The target is a DUF6578 domain-containing protein from Micropruina sp.

Target sequence: MTVEIVVGGWEHECCGPEIRLNDIVRWDVRAGADGVRHATHHQVEDVSGTVRGRVAELALLDQATGGRIPIDRVPSGGALVGNQAADDPMVTRLDTGETVRLSGAAQFLVCVQPG

Starting nanobody, numbered sequentially along its chain: EVQLLESGGGLVQAGDSLRLSCAASGRTSSLAVMGWFRQAPGKEREFVAAIELGEDTTYYADSVKGRFTISRDNAKNTVYLQMNSLKPEDTAIYYCAAVRNPHIIIIDTKRGYYYWGQGTQVTVSS

Modelled complex:
Amino acid sequence: MTVEIVVGGWEHECCGPEIRLNDIVRWDVRAGADGVRHATHHQVEDVSGTVRGRVAELALLDQATGGRIPIDRVPSGGALVGNQAADDPMVTRLDTGETVRLSGAAQFLVCVQPG
Amino acid sequence: EVQLLESGGGLVQAGDSLRLSCAASGRTSSLAVMGWFRQAPGKEREFVAAIELGEDTTYYADSVKGRFTISRDNAKNTVYLQMNSLKPEDTAIYYCAAVRNPHIIIIDTKRGYYYWGQGTQVTVSS
């Protein structure tokens, strides 16, 4: 069973790394009002738990449909906002094969297989 | 602001052991993970092992599991890599790497680490 983590917003834009399938991660997460886990980069007192494991799935959250678009990578925050470009803001949709340019407004779902 | 100093490299025979050390100095109080990468000639730098400095959780590349052990000295901000049953394919420059208390750490790739040592050569002859 995977653990789902929402990634995005100014915290990712500031300091969020590029994330790829099969990366081994250690993440401090916070629970939002709805119980959904969110990545946090800044506020230790907000941390509600730590997730360790392998990135098994990545998705772009589609605000128009509420759905999940499978993608090949999560760009770094720097790439999304045109800053510190070790990587780029382009992702491949795994459902269509199309390459899409993303911006800092994008939100992502990262699914981690624990262990 | 953080400096990493590797030691313990050398020339050994296949089957031998070596122990690498990495001492962290400077503003080390918020370091969260230290680890080891290696780079063979003509190859990309690859993950070897890492340890979380708070919880002592350890991580290993599949190619070294069972042969290498990462450990630390809590008092001295020093990590060690015990390398047993060395093979010629372990020949590489070994780099110590570290990252501060980020809330997300990508453990097994160089893009997850900010501080790097200058490396120590390990050569394993057949």

However believable they look, all structures and binding effects here are computed, not measured.

What does D108N do in the binder's CDR3, where the aspartate rests against target I24, hydrogen-bonds to its backbone and lies near target D23?

Prediction: The substitution is computed to be favorable, and this variant becomes the working design. N108 hydrogen-bonds to the backbone of target N22 and I24 and packs against D23 and I24. The amide probably helps by removing repulsion between two acids while adding a hydrogen-bond donor.

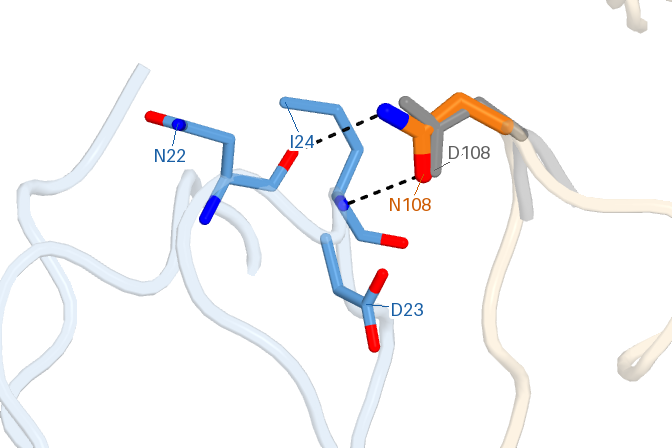
D108N beside target N22, D23 and I24, with the old side chain gray, the new one orange and target residues blue. The close-ups each come from a single predicted structure, whose polar contacts are dashed; some don't hold up in repeat predictions, and the text doesn't count them.

What if N108L replaces that amide, which contacts target N22, D23 and I24, with a hydrocarbon?

Prediction: This variant is predicted to bind far more weakly, so N108 stays. Leucine touches only target I24, and binder I107 loses its packing there. Although similar in size to asparagine, leucine cannot make the side-chain hydrogen bonds that seem to anchor this stretch.

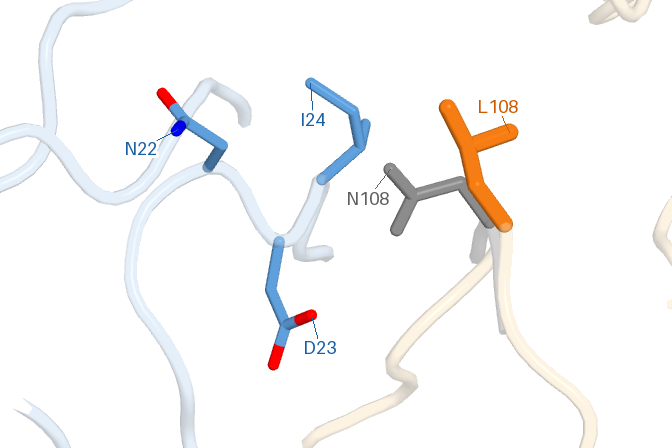
N108L with target N22, D23 and I24.

How does P102G affect CDR3, where the proline's backbone hydrogen-bonds to target R26?

Prediction: It is predicted to be advantageous and joins the working design. Glycine keeps the bond, while binder H103 gains packing against target H42 and binder I105 loses packing against R26. Removing proline's rigid ring may let the loop settle more comfortably.

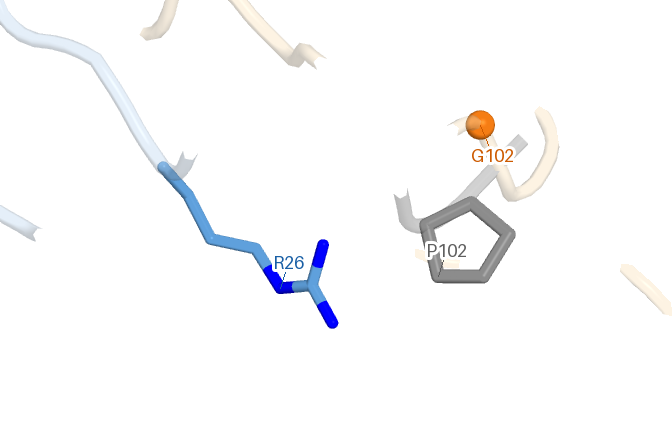
P102G next to target R26.

What follows from I105A, at a CDR3 residue that pairs backbone to backbone with target R26?

Prediction: The substitution is predicted to be severely damaging and is discarded. Alanine keeps the pairing and adds a backbone bond to target W27, but binder G102 and H103 lose their hydrogen bonds to target R26 and D28. Isoleucine, branched close to the backbone, favors an extended chain and may hold this segment in shape.

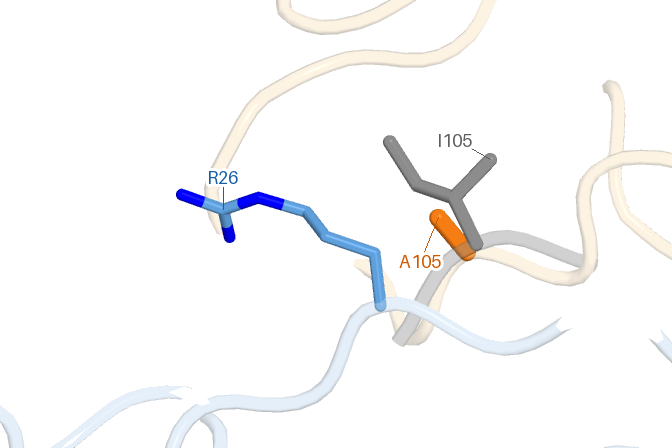
I105A next to target R26.

What about I107M, where the CDR3 isoleucine packs against target I24 and pairs with its backbone?

Prediction: Methionine is predicted to be tolerated, with no clear gain, so I107 remains. Both contacts survive, suggesting that another hydrophobic side chain can serve. Nearby, target R26 trades its contacts with binder E52 for a hydrogen bond to binder N101.

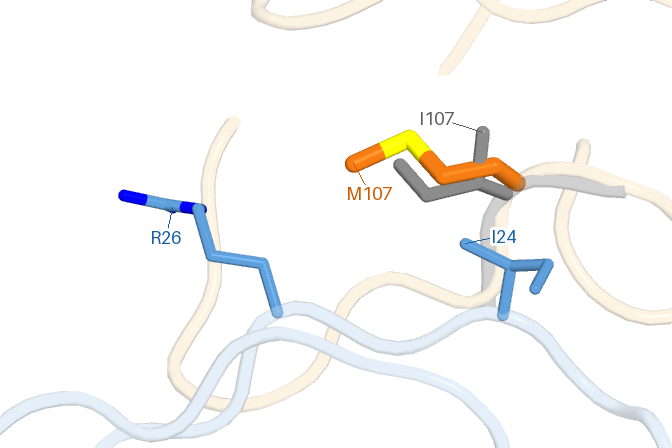
I107M with target I24 and R26.

In CDR2, binder E52 forms salt bridges with target R26 and R52 and packs against R26. What does the shorter acid of E52D do?

Prediction: Computed binding is about the same, and E52 is kept. Aspartate bridges only to target R52. Binder N101 and I105 pick up contacts with R26, which may compensate.

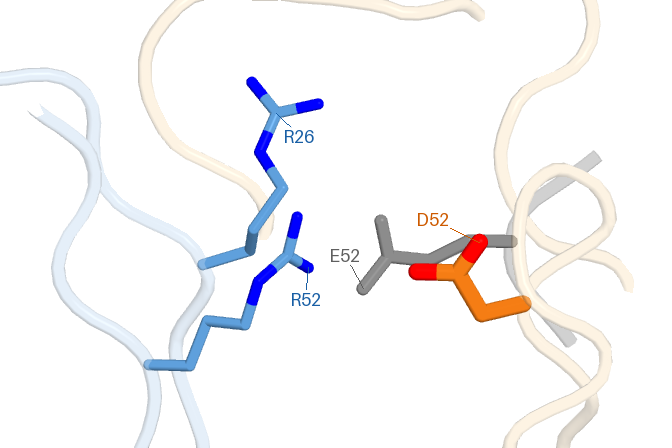
E52D with target R26 and R52.

How do Y59L and N108G fare together, given that Y59 in CDR2 lies against target I24 and N108 bonds to the backbone of target N22 and I24?

Prediction: The pair is computed to be unfavorable, and neither is adopted. L59 still packs against I24, but G108 only grazes it, and binder H103 loses its side-chain contacts with target D28. Losing the amide's bonds is a plausible cause, though the two effects cannot be separated.

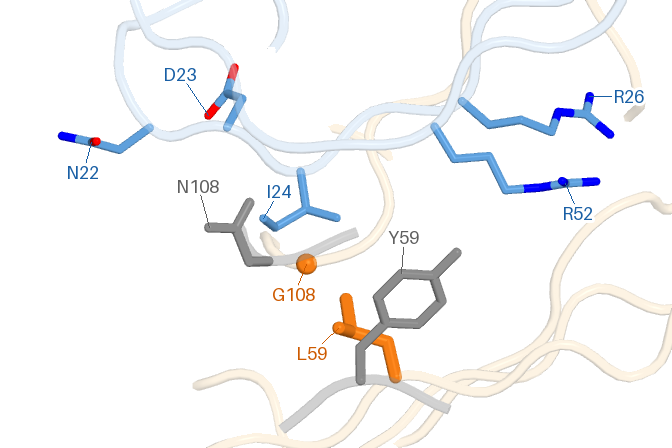
Y59L and N108G with target N22, D23, I24, R26 and R52.

Binder H103 in CDR3 bonds to target D28 through both backbone and side chain, and packs against D28, T40, H41 and H42. What comes of H103K?

Prediction: Lysine is predicted to be tolerated but is not carried forward. It keeps the backbone pairing and lies against target T40, H41 and V47. No salt bridge to D28 appears, which may be why the positive charge brings no benefit.

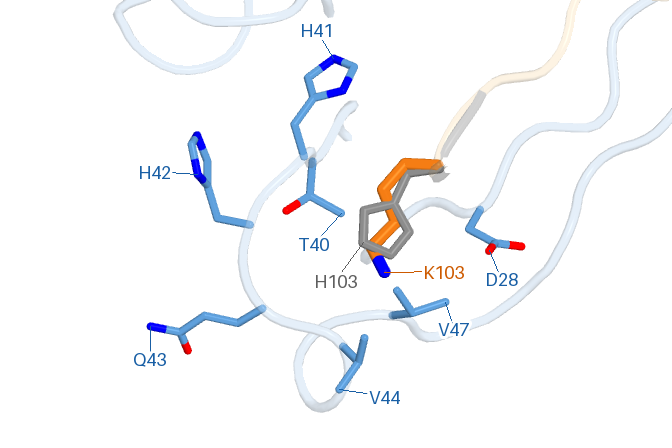
H103K with target D28, T40, H41, H42 and V47.

What is the effect of T57G, at a CDR2 threonine that only brushes target R52?

Prediction: Little changes in predicted binding, and T57 stays. Glycine has no lasting contact with the target, so the threonine probably contributes little.

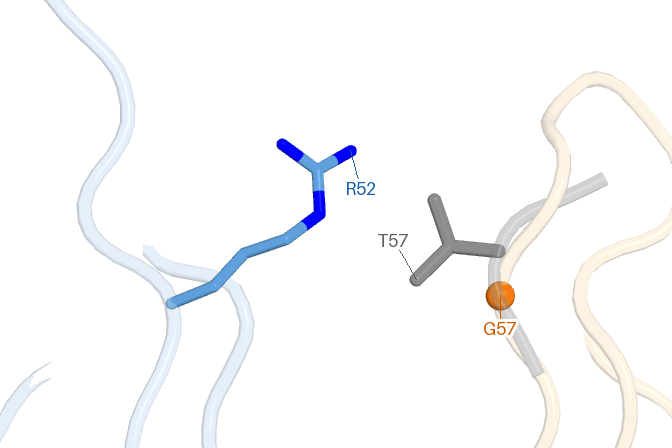
T57G near target R52.

What if H103G removes the side chain that lies among target D28, T40, H41 and H42?

Prediction: This variant is computed to bind about as well, and the working design keeps H103. Glycine preserves the backbone pairing with D28, while binder N101 and G102 gain hydrogen bonds to target D28 and H41, respectively. These may make up for the missing ring.

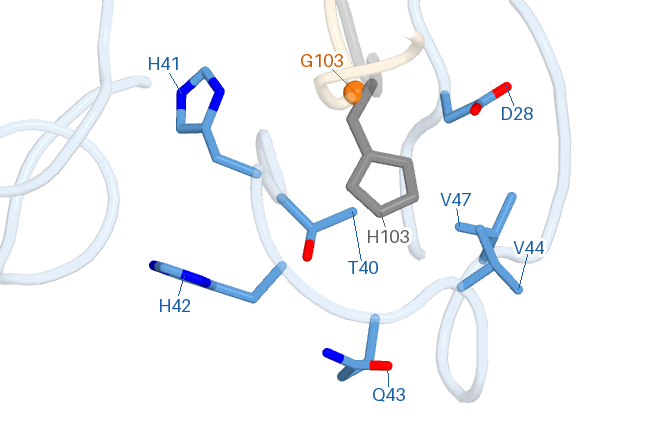
H103G with target D28, T40, H41 and H42.

How does the longer side chain of T57M compare with the threonine that skims target R52?

Prediction: The effect is computed to be neutral, so T57 again remains. Methionine makes equally faint contact with R52, suggesting that this position is peripheral to the interface.

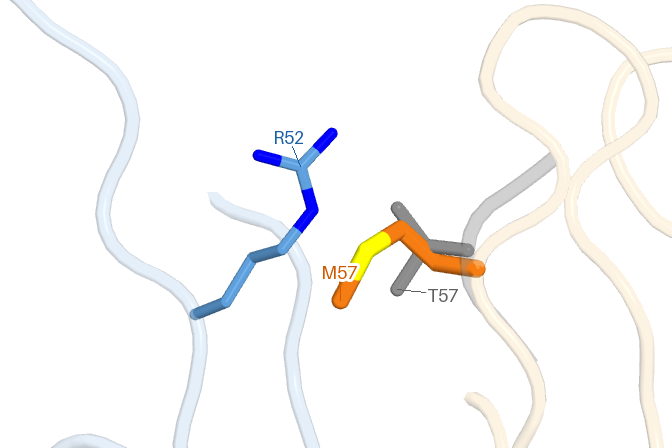
T57M near target R52.

What happens when G102Y puts a large ring on the glycine whose backbone bonds to target R26?

Prediction: Tyrosine is predicted to be tolerated, without displacing G102 from the working design. It loses the bond and hardly meets R26. The earlier gain therefore probably owes more to removing proline than to glycine's small size.

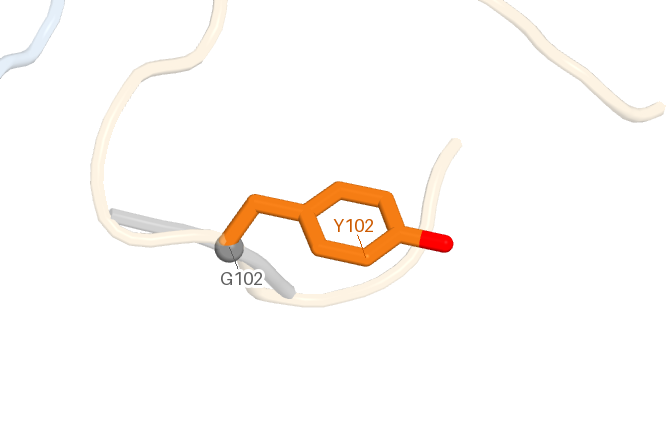
G102Y, with no target residue close enough to be drawn.

What do I104L and Y114H do together in CDR3, where I104 packs against target P17, I19 and W27 and Y114 has no consistent target contact?

Prediction: The variant is predicted to bind more tightly and becomes the working design. L104 packs against target P17, W27, A39 and H41, while H114 stays out of contact. Binder E55 gains a salt bridge to target R26 and binder Y59 a hydrogen bond to target R52, although binder H103 loses its bonds to target D28. Leucine's branching may fit this largely hydrophobic patch better, but neither substitution is tested alone.

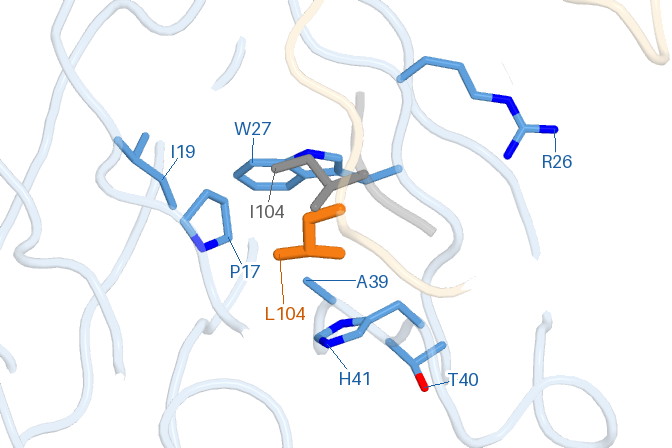
I104L with target P17, I19, W27, A39 and H41.

Binder H103 now makes only glancing contact with target C15 and H41. What does H103G do in this setting?

Prediction: This time it is predicted to be damaging, and histidine is retained. G103 pairs with the backbone of target D28 and H41, but binder L104 shifts from target A39 toward I19 and V25, and binder I105 loses its backbone bond to target W27. Histidine may help position the new leucine, so a substitution's effect can depend on its neighbors.

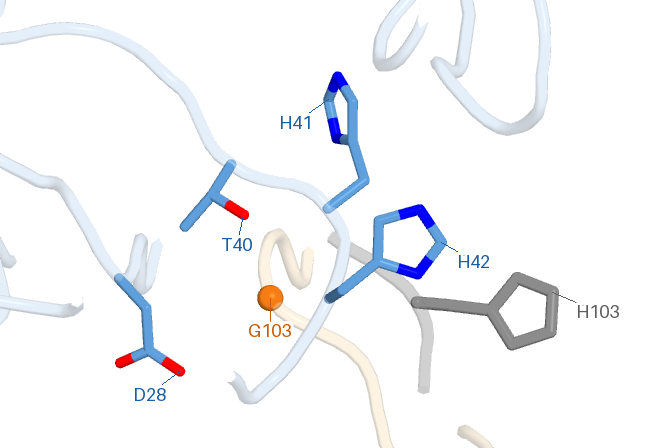
H103G with target D28, T40, H41 and H42, the old binder laid onto the new pose.

What results from Y59F with L104I, when Y59 packs against target I24 and bonds to target R52, and L104 touches target P17, W27, A39 and H41?

Prediction: Binding is computed to be weaker, so Y59 and L104 both stay. Phenylalanine keeps the I24 packing but lacks the hydroxyl for R52, and isoleucine reaches only P17 and W27. Either loss could be responsible, and binder H103's restored bonds to target D28 evidently do not compensate.

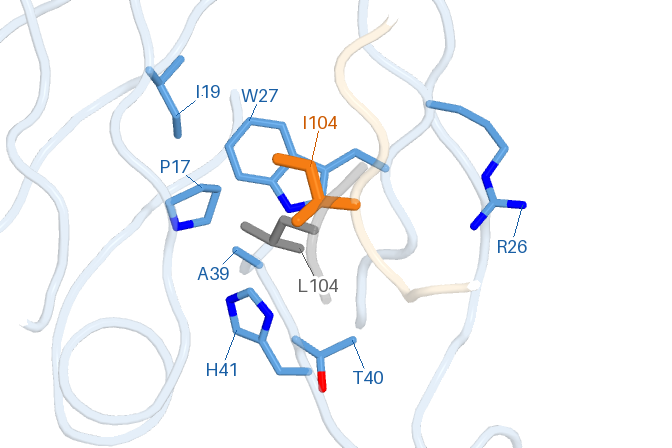
L104I with target P17, W27, A39 and H41.

How does an aromatic ring fare in I107F, where isoleucine lies against target I24 and pairs with its backbone?

Prediction: It is predicted to be tolerated, leaving the working design unchanged. F107 keeps both contacts and extends to target V25 and R26. However, R26 loses its contacts with binder E55 and I105, possibly cancelling any gain.

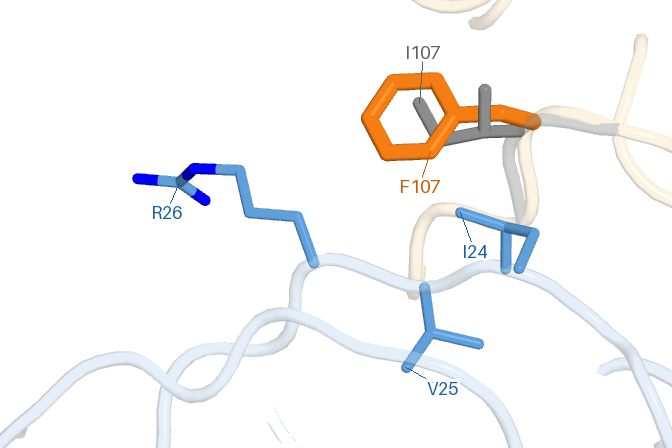
I107F with target I24, V25 and R26.

What does E55D do to the CDR2 glutamate that forms salt bridges with target R26 and R52?

Prediction: Computed binding hardly moves, and E55 is kept. Aspartate bridges to R52 alone. As at binder position 52, retaining the negative charge may matter more than reaching both arginines.

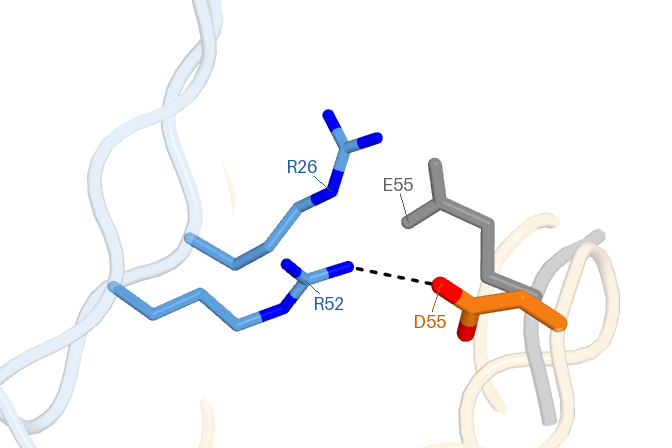
E55D with target R26 and R52.

The best design overall carries P102G, I104L, D108N and Y114H. It has a confidently modelled interface and is predicted to bind far more tightly than the starting nanobody.

Its sequence: EVQLLESGGGLVQAGDSLRLSCAASGRTSSLAVMGWFRQAPGKEREFVAAIELGEDTTYYADSVKGRFTISRDNAKNTVYLQMNSLKPEDTAIYYCAAVRNGHLIIINTKRGYHYWGQGTQVTVSS

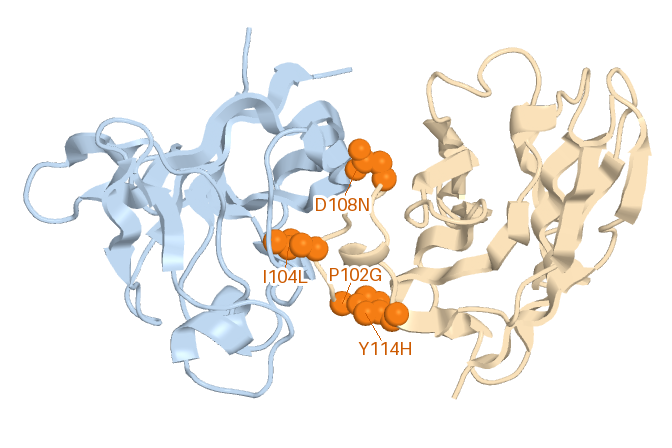
The whole final complex, with the target pale blue, the binder pale orange and side chains that differ from the start as orange spheres.

For this target, the predictions favor an extended CDR3 whose positions 105 and 107 pair with the backbone of target R26 and I24. Isoleucine suits 105, while 107 accepts several hydrophobic side chains. They favor a neutral amide at 108 for the backbone of target N22 and I24, and leucine at 104 against target P17, W27, A39 and H41, though leucine's benefit is never isolated. In CDR2, acids at 52 and 55 meet target R26 and R52, and Y59 offers a ring to I24 and a hydroxyl to R52. Binder I106 packs against target P17 and D23, and binder R111 forms salt bridges with target E18 and D23, but neither is varied.

The predictions argue against aspartate or leucine at binder position 108, alanine at 105, proline at 102, and glycine at 103 once L104 and H114 are present. Position 57 appears to leave room for choice.